Student: A histidine sits among the leucines and the methionine in the middle of this site. It belongs to a sigma-70 family RNA polymerase sigma factor from a Lentisphaerota bacterium.

The target sequence is: MSKSNSVQTGAEMENINSCSPENNAVGDDLLAAAAANGSEAAVEQLYYRYRRPLYSYLNRMLNHDNMTADDMFQELWIKVIKNLCNYSPDGKFGAWIFRIARNQVLEHFRREKSRAKLGTTTEDGELPDISKINTEPSGMVGAQELTEKLQQLLSELPPEQREVFIMRQNNLSFKEIAEIQKCPINTALGRMHNCLKFLRHKLCQ

The starting 74-residue minibinder is: SRPELLRAQLLVIVKDAAEDLVRQAEKIADDPDKNSEEEREQARDFLRRNKGEIEGIINGPEAREAVRIVAAAQ

The two are predicted to dock like this:
Amino acid sequence: MSKSNSVQTGAEMENINSCSPENNAVGDDLLAAAAANGSEAAVEQLYYRYRRPLYSYLNRMLNHDNMTADDMFQELWIKVIKNLCNYSPDGKFGAWIFRIARNQVLEHFRREKSRAKLGTTTEDGELPDISKINTEPSGMVGAQELTEKLQQLLSELPPEQREVFIMRQNNLSFKEIAEIQKCPINTALGRMHNCLKFLRHKLCQ
Amino acid sequence: SRPELLRAQLLVIVKDAAEDLVRQAEKIADDPDKNSEEEREQARDFLRRNKGEIEGIINGPEAREAVRIVAAAQ
């Protein structure tokens, strides 16, 4: 194989990787700009950074019997790529990408009105929980069983409350969540509070 | 028992999320550089109305027992 990868100086990629520990928002804007200008490496980095959070969101919001979260995620990712040029670099890339994901979920619900299947089944999406629950493999209940039970309980909630819990798990601020849900920030806080009251109630019966 | 441990681990998750809710609302209330006065007042009002009930989720007897059960299983 004489054609080796020509690793050019990816100074833009190295600079992004050398940023301080809490630079996800800043790093996202740099990656989004590079991706909008044609950098395949930046696209790939954004893909792996957001694949699991976005898949987890889609899987937990949707019923996935024979139509998989994989198909919806692939469609979502195509929309993200097409719209990168419309993203304004303001440190809110995570909120922007989740807004696109939410719009796709809402459109799916609209198309599914003829079948009326929304959030009533707890079909598994087998992606591991990457949010680092930090469940130990030692003698405790494993992450899969915890995730399945939590998804089951969350499916009983109104979509907006379930959504707030999921988005907080993916480290979106309540300000970002309120922007996505198009509500005042106290409404987003209240939705999380109502979600937690419900979960406690179900677990303490 | 296995079902009791599952319930306890989930209650710890709920406790941690409730602590996060209070912490995040306080950060909004206390940071004028990142939050408008309307947002800060909304967070203060939320805390005024709800923090006591949220602390019941965090520190109530069910949460304390769940923490004890999880600690014993580790």

How does the binder meet that histidine?

Tutor: It is target H193, and the binder's first two helices both rest against it. The site spans target residues 139 to 204, so lower numbers belong to the binder unless marked. Every structure and binding outcome here comes from computation, not measurement.

Student: The first step changes Q to L at position 42 and I to M at position 57. Q42 hydrogen-bonds to the backbone of target I185 and N186, while I57 lies against L196, K197 and R200. What happens?

Tutor: Computed binding holds level, so the starting design remains the incumbent, our running best. Both new side chains keep the same neighbours, though L42 cannot make the hydrogen bonds. Either those matter little or the edits offset each other.

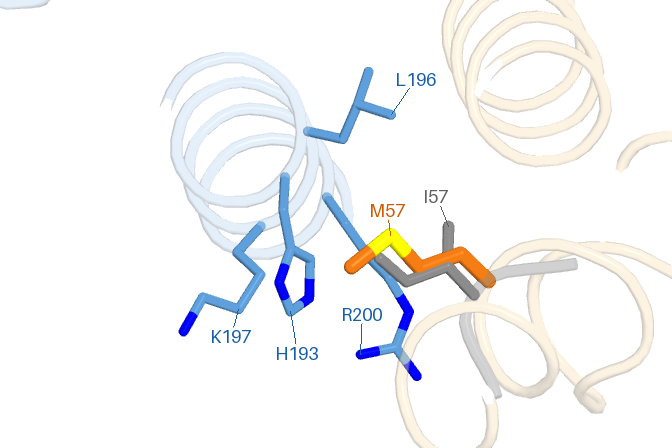
I to M at position 57 beside target H193, L196, K197 and R200, with the old side chain gray, the new one orange and target residues blue. The close-ups each come from a single predicted structure, whose polar contacts are dashed; the description keeps to bonds found in a majority of the models.

Student: Next come P to R at position 3 and Q to A at position 9. P3 has no steady partner. Q9 touches target M140, V141 and L146 and hydrogen-bonds to the V141 backbone.

Tutor: Predicted affinity rises, and both edits enter the incumbent. R3 has no steady partner either, A9 touches only L146, and binder L5, V70 and Q74 leave M140. Lost contacts hardly explain a gain. Alanine may favor the helix, but neither edit can be credited alone.

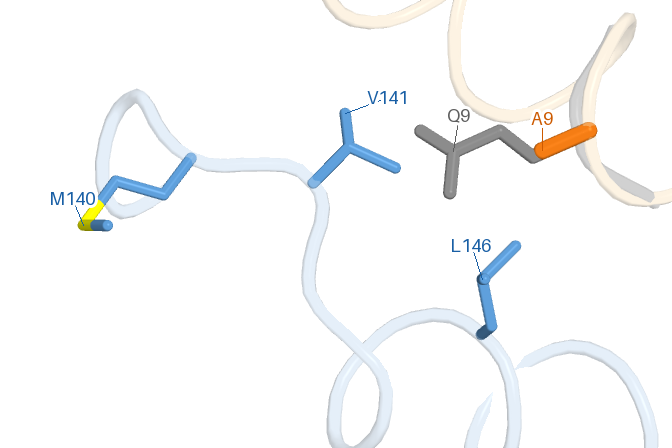
Q to A at position 9, with target M140, V141 and L146.

Student: What about R to Q at position 7 with K to E at position 27? R7 leans on target L203, and K27 has no lasting target contact.

Tutor: The pair scores below the incumbent. Q7 only grazes L203, and E27 stays unengaged. Arginine's longer chain may cover that leucine better, though the two edits also make the binder more negative, which could contribute.

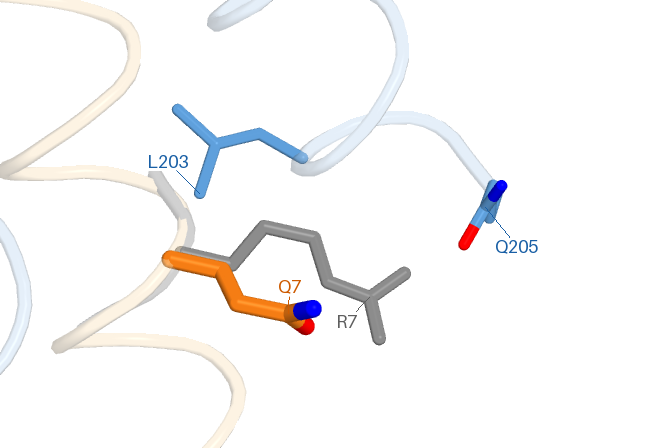
R to Q at position 7, with target L203 and Q205.

Student: Now L to N at position 21 and E to A at position 62. L21 nestles among target F174, L189, M192 and H193. E62 forms a salt bridge with R200 and touches C204.

Tutor: Predicted affinity is essentially unchanged, and neither edit is kept. N21 touches M192 and hydrogen-bonds to the L189 backbone, while A62 loses the bridge. Binder E53 gains a hydrogen bond to H193, so new polar contacts may make up for the losses.

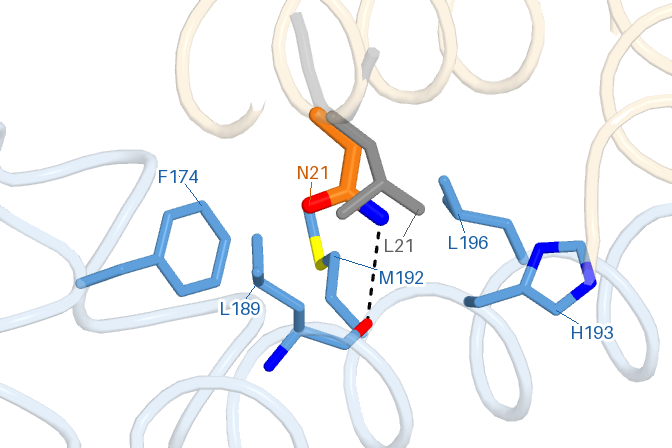
L to N at position 21, with target F174, L189, M192, H193 and L196.

Student: And E to R at position 39? E39 makes a salt bridge with target K175 and also touches I185.

Tutor: That brings a large predicted loss. R39 finds no steady partner, the binder shifts on the target, and the backbone of binder K34 loses its hydrogen bond to K175. Putting a positive charge opposite the lysine probably turns an attraction into a repulsion.

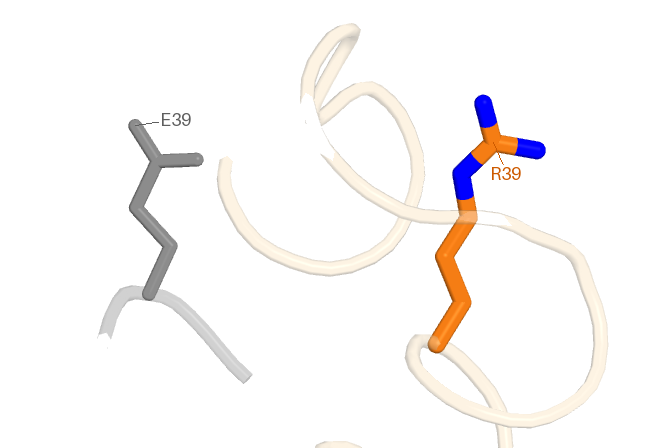
E to R at position 39, with the old binder overlaid on the new pose and no target residue near enough to draw.

Student: Then R to T at position 2. In the incumbent, R2 rests against target G139.

Tutor: Computed binding hardly moves, and R2 stays. T2 just brushes V141 and E145. This end of the helix seems to contribute little that depends on a long, charged side chain.

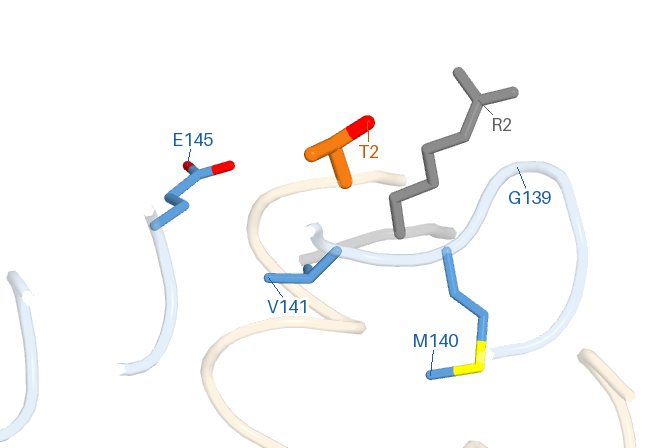
R to T at position 2, with target G139, M140, V141 and E145.

Student: What of L to K at position 21, the leucine among target F174, L189, M192 and H193?

Tutor: Predicted affinity falls. K21 hydrogen-bonds to H193 and still reaches F174 and M192, but gives up L189. Since neutral asparagine was tolerated here, albeit alongside another edit, the likely cost is placing a charge in largely nonpolar surroundings.

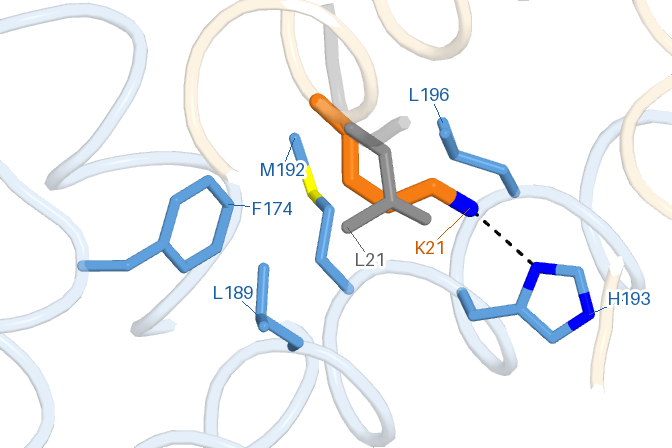
L to K at position 21, with target F174, L189, M192, H193 and L196.

Student: The next step is I to L at position 28, where the isoleucine touches target I185.

Tutor: It is computed to be favorable, and L28 joins the incumbent. Leucine keeps I185 and adds L189. The two side chains are the same size, so shape is the probable reason: branching farther from the backbone lets leucine span both hydrophobic residues.

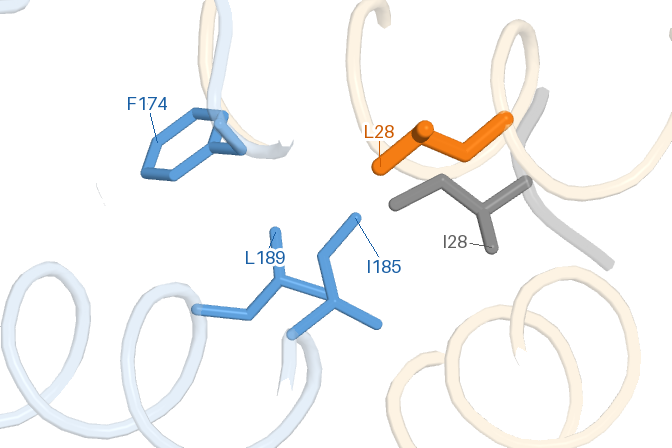
I to L at position 28, with target F174, I185 and L189.

Student: How does L to H at position 6 fare? L6 sits against target V141, E145, L146 and K149.

Tutor: Computed binding goes down sharply. H6 hydrogen-bonds to E145 but loses the other three neighbours, and binder L5 comes off V141. One polar bond apparently cannot replace leucine's fit against the nonpolar side chains and the stem of K149.

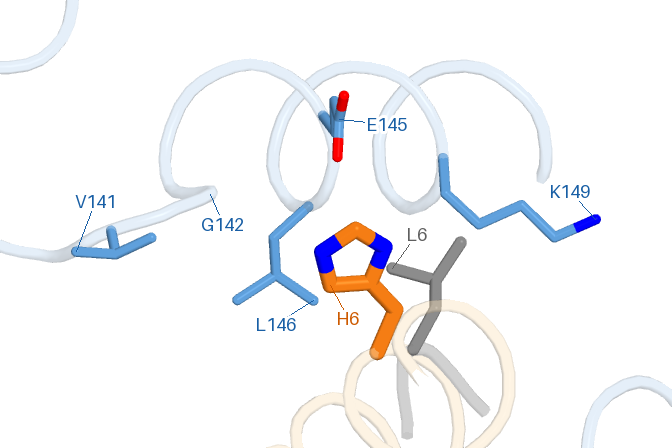
L to H at position 6, with target V141, G142, E145, L146 and K149.

Student: And L to Y at position 6, starting from those same four contacts?

Tutor: This also scores below the incumbent, though by less. Y6 hydrogen-bonds to E145 and retains V141 and K149, which may soften the loss. Both rings miss L146, suggesting that a branched aliphatic side chain fits this spot better.

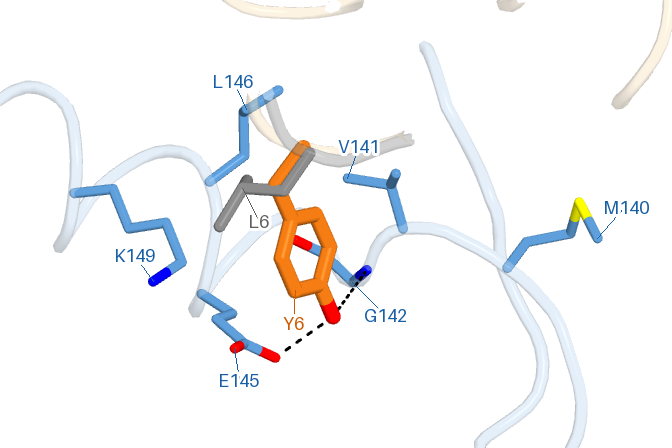
L to Y at position 6, with target M140, V141, G142, E145, L146 and K149.

Student: Next is D to Y at position 20. The aspartate has a salt bridge with target R168.

Tutor: There is no clear predicted gain or loss, so D20 remains. Y20 hydrogen-bonds to R168 and lies against it and F174, while binder Q24 loses touch with R168. It looks like an even trade of charge pairing for packing.

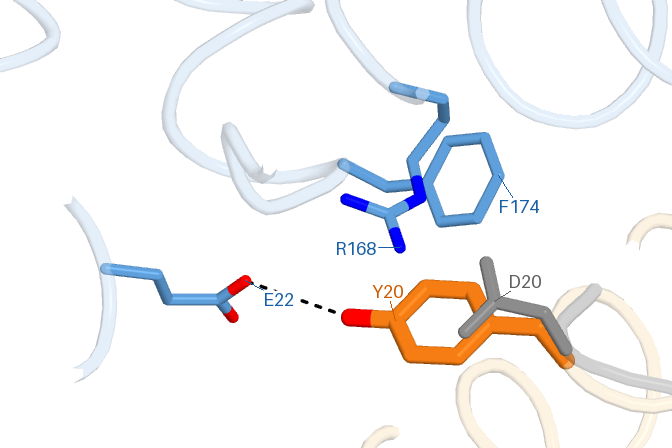
D to Y at position 20, with the target's E22, R168 and F174.

Student: What about L to F at position 11, which contacts target L203 and C204?

Tutor: It scores level with the incumbent and is not kept. F11 holds both contacts and reaches R200, while binder I57 loses K197. There seems to be room for a ring, but no reward for it.

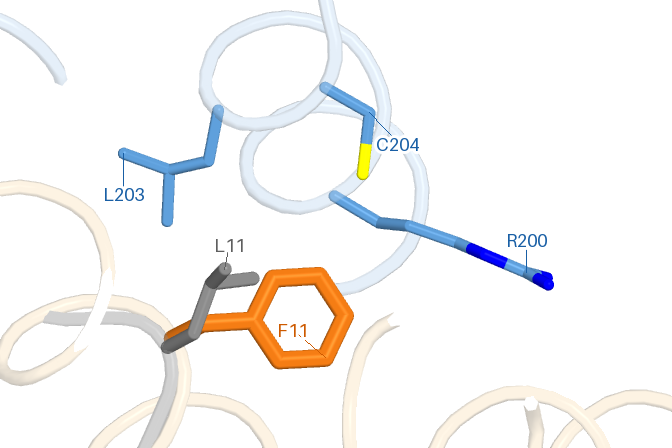
L to F at position 11, with target R200, L203 and C204.

Student: Now A to V at position 18. The alanine only just reaches target L196.

Tutor: The edit is computed to be unfavorable. V18 makes fuller contact with L196, yet binder L5 and L6 both lose V141. The extra bulk may nudge the helix out of place, and valine also suits helices less well than alanine does.

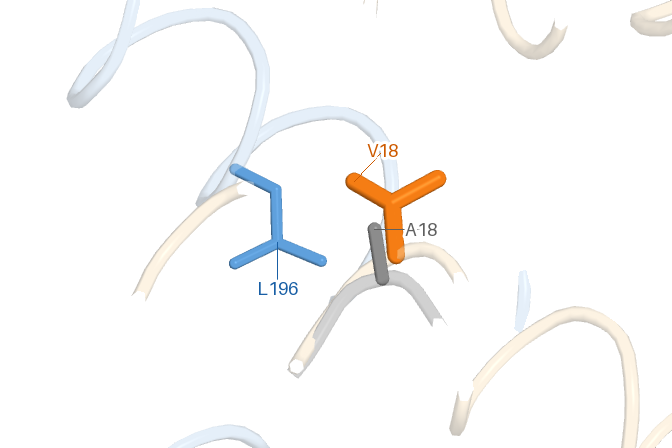
A to V at position 18, with target L196.

Student: And A to D at position 25, where the alanine rests on target L189?

Tutor: Predicted affinity stays about where it was, and A25 is retained. D25 scarcely meets L189. A charge beside leucine might seem costly, but perhaps the carboxylate can face water.

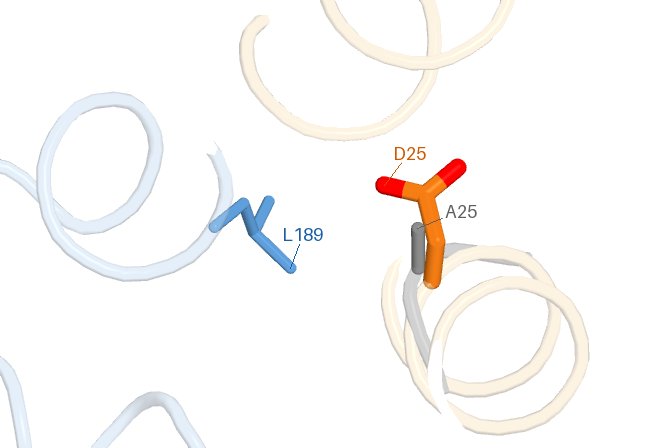
A to D at position 25, with target L189.

Student: Then L to H at position 6 together with E to I at position 39. L6 has its contacts with target V141, E145, L146 and K149, and E39 its salt bridge with K175.

Tutor: Computed binding goes down steeply. H6 touches only E145. I39 lies against K175 and I185, and binder D31 takes up a salt bridge with K175. The histidine alone already caused a large predicted loss, so this says little about isoleucine, except that it brings no rescue.

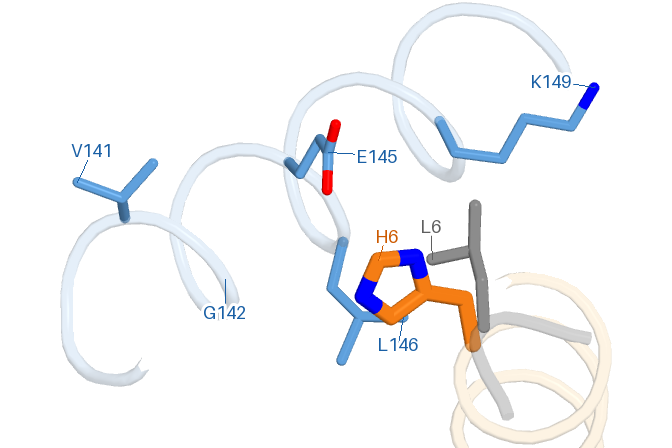
L to H at position 6, with target V141, G142, E145, L146 and K149.

Student: Which design is best overall?

Tutor: The one carrying P to R at position 3, Q to A at position 9 and I to L at position 28. Its predicted binding is far above that of the start, and its interface is modelled with confidence.

Its sequence is: SRRELLRAALLVIVKDAAEDLVRQAEKLADDPDKNSEEEREQARDFLRRNKGEIEGIINGPEAREAVRIVAAAQ

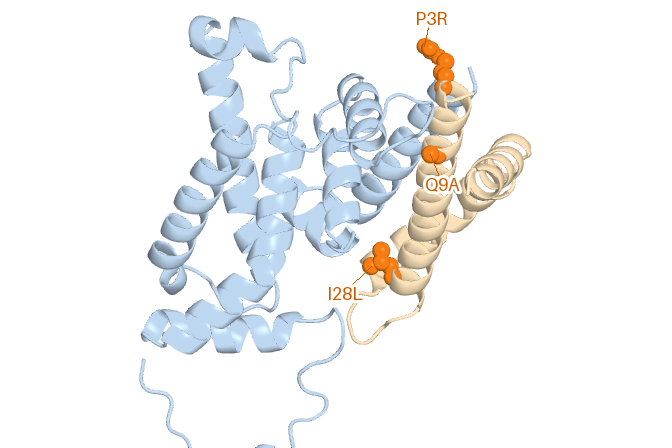
The final complex, with the target pale blue, the binder pale orange and side chains that differ from the start shown as orange spheres.

Student: So what does this target want from a binder?

Tutor: The predictions favor a hydrophobic stripe along the first helix. Leucine suits position 6, against target V141 and L146, and position 28, across I185 and L189. Position 21 does well with leucine beside F174, M192 and H193. Binder L10, V14, F46 and I57 add packing, though none was varied alone. Among charged residues, the clearest case is for glutamate at position 39, facing target K175. Arginine at 7, and arginine at 3 with alanine at 9, are favored only on evidence from paired edits.

Positions 2, 11, 20 and 25 tolerate the replacements tried. The predictions argue against histidine or tyrosine at 6, valine in place of the small alanine at 18, and a positive charge at 21 or, especially, at 39.